# A helical minibinder on a HutD-family protein

The surface covered by this binder, on a HutD-family protein from Sphingopyxis, consisted mainly of strands and their adjoining loops, with many alanines and glycines set among charged residues. The 87-residue minibinder lay against it with its second and third helices. Every structure and every verdict on binding came from prediction, not measurement.

Target sequence: MTSVRHLPAEARIARAWRNGGGVTRDVALFPEGAGDEDFLWRASIATIAADGPFSPWPGVDRALMLLHGKLTLAVGDDERDLEAGDPAQAFAGEEAVSARPCGGACIVLNLMARRGDARIMLERWTTGRLSKADQLLLLAESATTIGLNGQSINLAAEDALLLTPKEVTGLTFDHPVIVAEIFSGAEQFAQI

Starting binder: GEKEKKKLREILPILEETLKKNKDKAARMLGDIKEIGEAILEQDLSEKEVLEFFGIFVGMMETFQADNKNNPKYVDKTKKVFAIINQ

Modelled complex:
């Protein structure tokens, strides 16, 4: 039996930024119930409405994917012009990072992994793939039907699933899906 | 200032009603806009901060309107919101 955790977008709690420049909604935190000081990895969706710096996260590696809009991301001395559909951007949480929305508010998916405890690869998949990851986080950008081990799961836009790839015998999508492959730094058994 | 807060108090119920009726992808952006508007009313902000954050709120509404200009679920509601913004 494949362990699958449903993470519906409607259940998320929105948190406005103190500077009024955006909103963040947590998608998943691992371990469940973790906070800022003890997560091994976390996923969130943020709306960025104003220019500004990211808070630094010492000891954390980040991956960011633009879901909507256009964004200039400055990472140290490197500027990266992003459009929705572009590949994920990786950077260390210690980097000086700032974002500038271009022509309106942007929506980003943000993955954080505590260095040494977890590593994340983030991309869009059009078909299911074999994966050696310890956990998979799937995120639908639009209404999507996931085939998982002969069962059909319907996701609304921005709904997510957290699953264990070692238990997967079949994985199909009727639309492209954003996938975070999560690798544990230590030998850990995935508990969802 | 108080002028922007008064507008927000009129706008936020319109957003709340719209969000009760619509659960599509666009509704998630509108929910974020409502959260920002609520934060402006709930925080102890200076007059300068209220103006700045209200500007961000309006900018997000403009983006929402452009993205949904042909969506009958939202067109009438966004028109009402902008009528209040432009007073």

Each trial mutated the parent, meaning the best binder up to that point, and was judged against it.

## The target's glycine-rich loop and adjoining strands

The first trial, p.Phe53Arg, replaced a helix 3 ring that rested on the target's Asn19 and Gly20. With this mutation, the complex was predicted to be far more stable, and the variant became the parent. Arginine kept both contacts and added a hydrogen bond to the backbone of target Arg18. The loop's exposed backbone probably suited a hydrogen-bond donor better than a nonpolar ring.

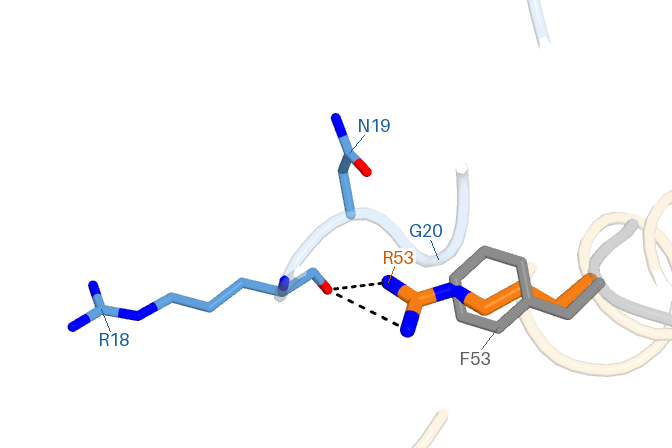
The p.Phe53Arg site, with the old side chain gray, the new one orange, and target Arg18, Asn19 and Gly20 blue. The close-ups each come from a single predicted structure, whose polar contacts are dashed; the description keeps to bonds found in a majority of the models.

In helix 2, p.Glu35Val changed a glutamate lying against target Ala14 and Ala16. Adding it was expected to tighten binding, and it was carried forward. Valine touched both alanines and also target Val23, although binder Lys25 and Arg28 lost contacts elsewhere. This small nonpolar patch seemed to prefer a hydrocarbon to a carboxylate, which is costly to strip of water.

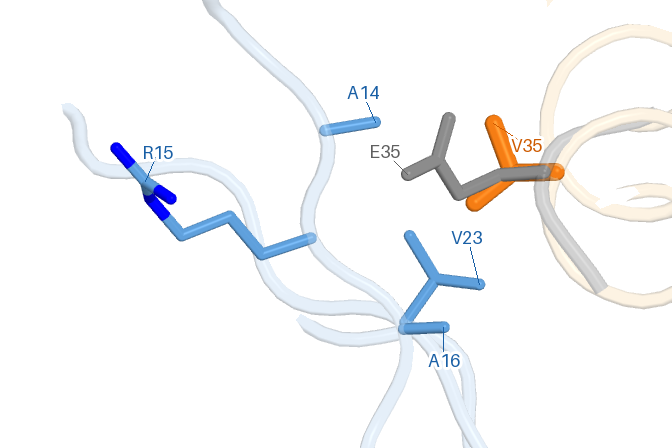
The p.Glu35Val site with target Ala14, Arg15, Ala16 and Val23.

The mutation p.Gln43Asn shortened a binder loop residue that only grazed target Arg18. Given this change, the binder was predicted to bind about as before, and the parent stayed. Asparagine made no lasting contact, suggesting that the original one had mattered little.

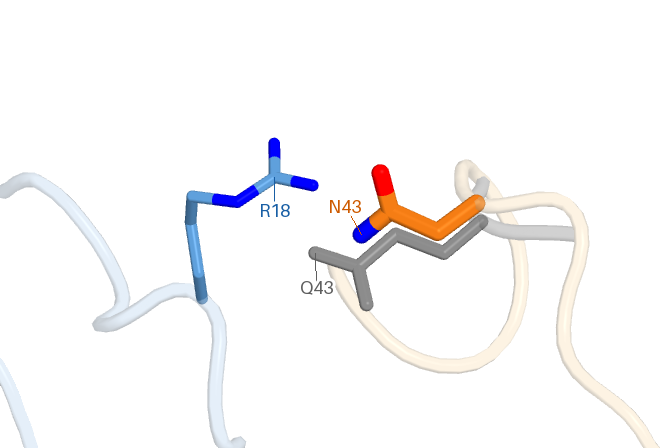
The p.Gln43Asn site with target Arg18.

With p.Ala39Phe, a ring replaced a helix 2 methyl group that just reached target Ala16. This mutation worsened modelled binding and was dropped. Phenylalanine lay against target Ala16, Trp17 and Arg18, and binder Arg53 gained a hydrogen bond to the backbone of target Asn19. These added contacts did not explain the decline; the bulk may have disturbed the seating of the helix.

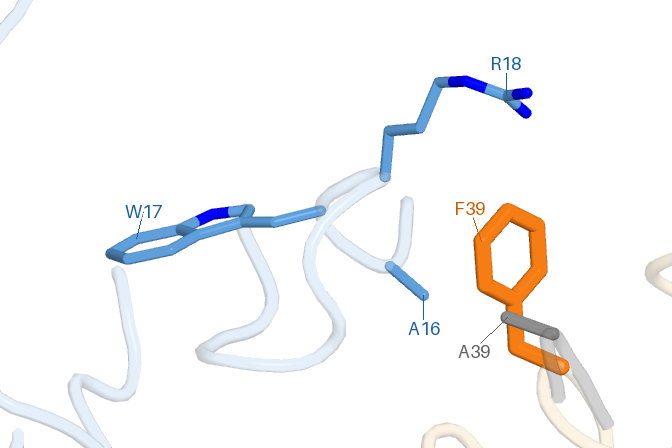
The p.Ala39Phe site with target Ala16, Trp17 and Arg18.

## The binder's paired helices

On helix 3, p.Ile56Val trimmed a side chain that sat on target Ala50. Introduced into the binder, it left the predicted affinity about the same, and isoleucine was retained. Valine only brushed target Gly20, Ala49 and Ala50, while binder Lys25 and Ile36 picked up contacts. Close packing at position 56 appeared dispensable.

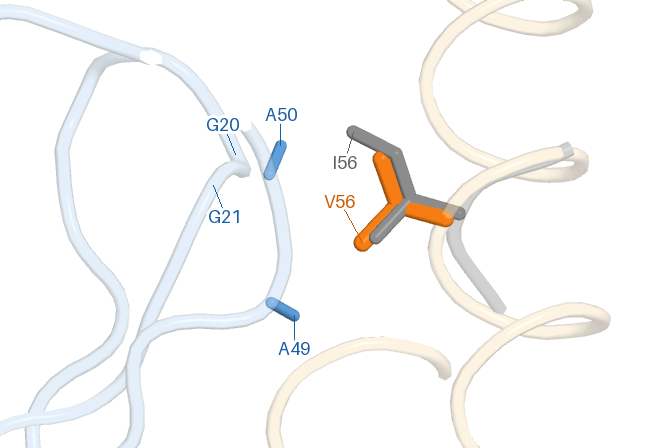
The p.Ile56Val site with target Gly20, Gly21, Ala49 and Ala50.

The next trial combined p.Arg28Leu + p.Ile36Tyr in helix 2. In the parent, Arg28 formed a salt bridge with target Glu158, hydrogen-bonded to Thr47 and touched Ile107, but lay near the like charge of target Arg25. Binder Ile36 rested on target Val23. For this pair, computed binding improved greatly, and both mutations entered the parent.

Leu28 settled against target Ala9 and Glu158. Tyr36 kept the Val23 contact, lay on target Gly20 and hydrogen-bonded to its backbone. Elsewhere, binder Lys25 regained target Ala157 and the Glu141 backbone, and binder Asp32 packed against target Arg25, while binder Met29 and Arg53 gave up some packing. Relief of charge repulsion and the new bond to the loop could both have helped, but the trial did not separate them.

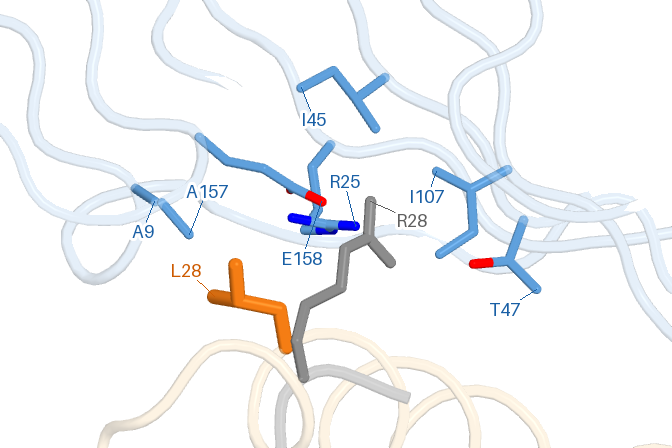
The p.Arg28Leu site with target Ala9, Arg25, Thr47, Ile107 and Glu158.

The mutation p.Gly31Lys placed a long side chain at a helix 2 position that had no persistent contact with the target. The resulting complex was predicted to be about as stable as before, so glycine stayed. Lysine hydrogen-bonded to the backbone of target Arg12, a gain perhaps offset by the cost of ordering a flexible chain.

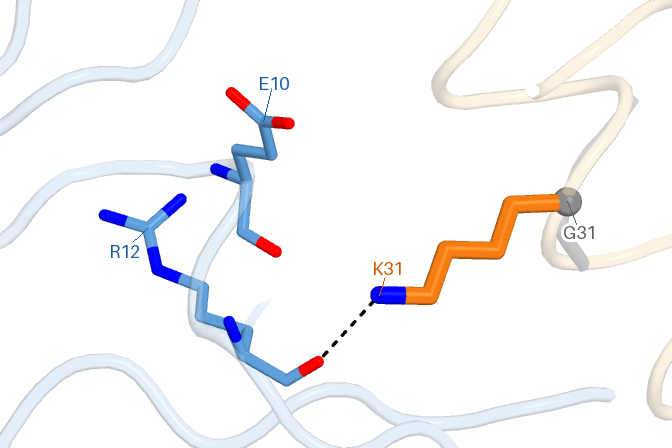
The p.Gly31Lys site with target Glu10 and Arg12.

## Around target Thr47 and Ala49

In helix 2, p.Asp32Leu replaced an aspartate that touched target Val23, formed a salt bridge with Arg25 and hydrogen-bonded to Thr47. Adding it was expected to make binding far weaker, and it was discarded. The variant could not be placed reliably on the target, so its contacts were unknown. Leucine could supply neither polar interaction, which probably accounted for the loss.

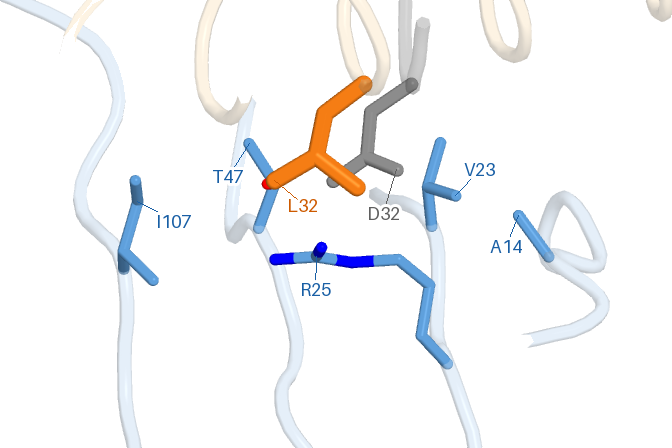
The p.Asp32Leu site with target Val23, Arg25 and Thr47.

In helix 3, p.Met60Tyr exchanged a methionine that leaned on target Ala49. Given tyrosine, the binder was predicted to bind worse, and the parent stood. The ring met target Thr47, Ile48, Ala49 and Ala105 and hydrogen-bonded to the Thr47 backbone, but binder Ile56 lost touch with Ala49. A rigid ring may have crowded a space to which flexible methionine could adapt.

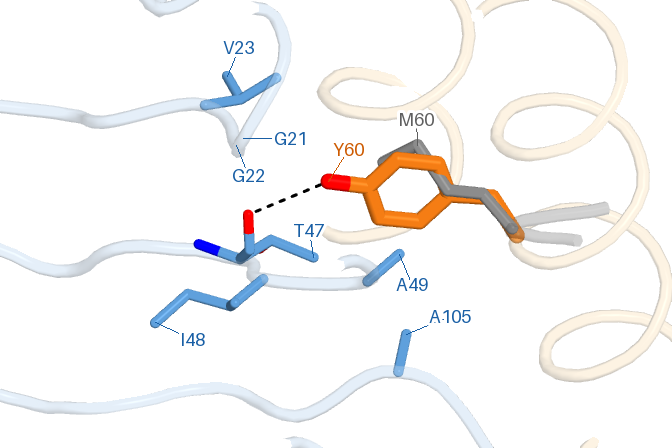
The p.Met60Tyr site with target Thr47, Ile48, Ala49 and Ala105.

The mutation p.Tyr36Leu exchanged the helix 2 ring that covered target Gly20 and Val23 and bonded to the Gly20 backbone. This change worsened modelled binding and was not kept. Leucine touched target Gly22 and Val23 without the hydrogen bond, and packing shifted elsewhere, loosening at binder Asp32 and Val35. Tyrosine thus seemed to contribute in its own right, probably through its reach and its hydroxyl group.

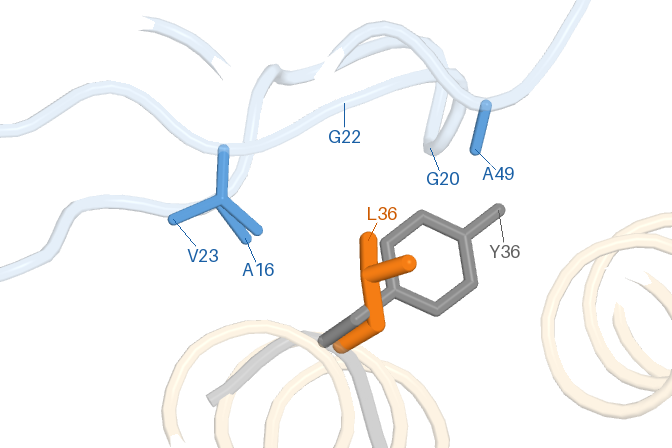
The p.Tyr36Leu site with target Gly20, Gly22 and Val23.

With p.Ile56Phe, a ring replaced the helix 3 isoleucine, which now lay on target Ala49 and Ala50. Once it was introduced, computed affinity was essentially conserved, and the parent was unchanged. Phenylalanine kept only Ala50, while binder Tyr36 gained contact with target Gly22. Together with the valine result, this suggested a position tolerant of nonpolar side chains of different sizes.

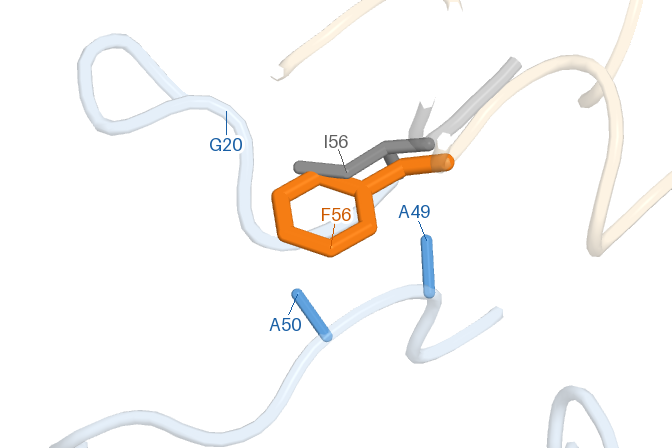
The p.Ile56Phe site with target Gly20, Ala49 and Ala50.

## The strands beneath helix 2

The mutation p.Val35Ile lengthened a side chain nestled against target Ala14, Arg15 and Val23. Here predicted binding was largely unaffected, and valine remained. Isoleucine touched the same residues, so its extra carbon apparently found nothing more to grip.

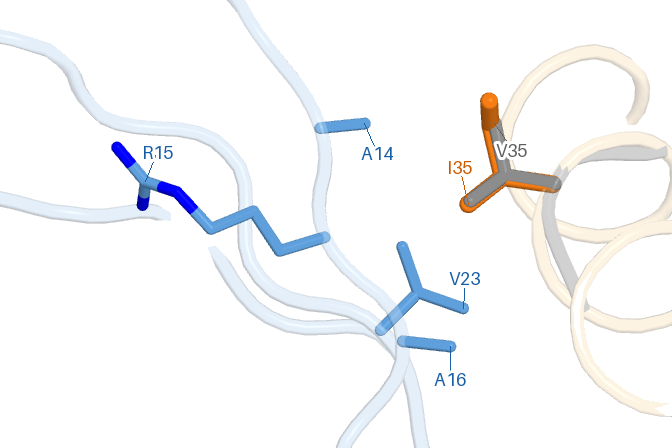
The p.Val35Ile site with target Ala14, Arg15, Ala16 and Val23.

In p.Asp32Thr, a neutral polar residue replaced the aspartate that lay on target Val23 and bonded to Arg25 and Thr47. With threonine, the complex was predicted to be less stable, and aspartate was retained. Threonine still touched Val23 and Thr47 but made neither the salt bridge nor the hydrogen bond, and binder Val35 and Thr63 lost some packing. As with leucine, the missing carboxylate was the likely cause.

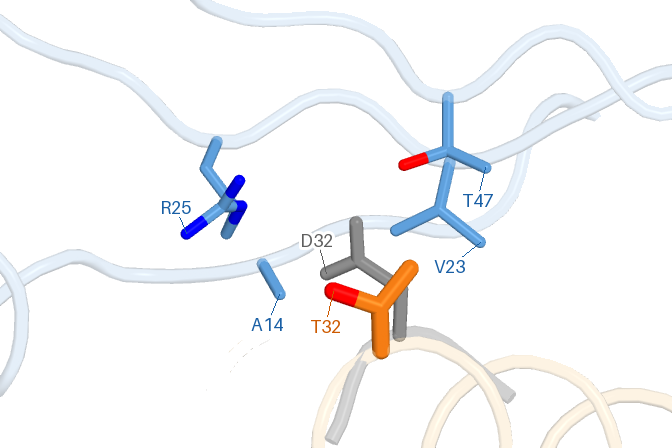
The p.Asp32Thr site with target Ala14, Val23, Arg25 and Thr47.

The mutation p.Ala39Leu enlarged the alanine that skimmed target Ala16. Adding it was expected to weaken binding greatly, and it was set aside. Leucine pressed against Ala16, a contact that alone did not explain the result. Since both larger residues fared worse than alanine, room was probably limited, with phenylalanine perhaps recovering part of the cost through its broader contacts.

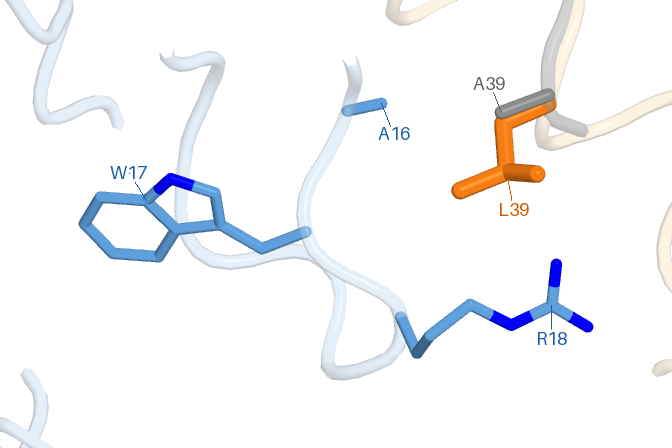
The p.Ala39Leu site with target Ala16, Trp17 and Arg18.

With p.Val35Asp, a carboxylate went where valine met target Ala14, Arg15 and Val23. Given this mutation, the binder was predicted to bind far worse, and valine was kept. No dependable model of the complex emerged. As with the original glutamate, charge probably suited this patch poorly, and the shorter aspartate may have been less able to reach water.

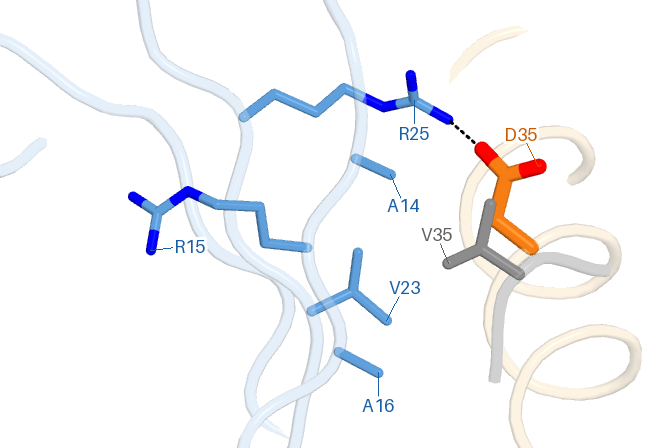
The p.Val35Asp site with target Ala14, Arg15, Ala16, Val23 and Arg25.

## The interface as a whole

The best design carried p.Arg28Leu + p.Glu35Val + p.Ile36Tyr + p.Phe53Arg. It was predicted to bind far better than the starting binder, and its interface was modelled with confidence.

Final binder: GEKEKKKLREILPILEETLKKNKDKAALMLGDIKVYGEAILEQDLSEKEVLERFGIFVGMMETFQADNKNNPKYVDKTKKVFAIINQ

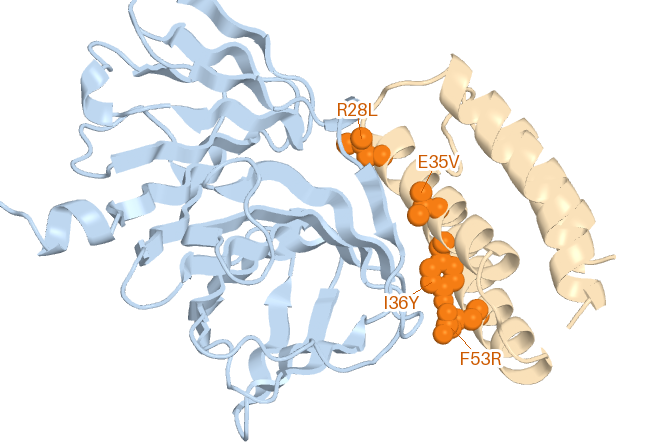
The whole final complex, with the target pale blue, the binder pale orange and the side chains that differ from the start as orange spheres.

On binder helix 2, the predictions favored aspartate at 32 to pair with target Arg25 and Thr47, valine or isoleucine at 35 to cover target Ala14 and Val23, and tyrosine at 36 to reach the backbone of target Gly20. On helix 3, they favored arginine at 53, bonded to the backbone of the same loop, and methionine over tyrosine at 60. Leucine at 28 belonged to the best combination but was never tested alone. Binder Lys25, Met29, Thr63 and Asp67 completed the interface without being varied, whereas positions 31, 43 and 56 were indifferent to the changes tried. The predictions argued against removing the binder's carboxylate at 32, placing one at 35, or adding bulk at 39, even where a larger side chain touched more of the target.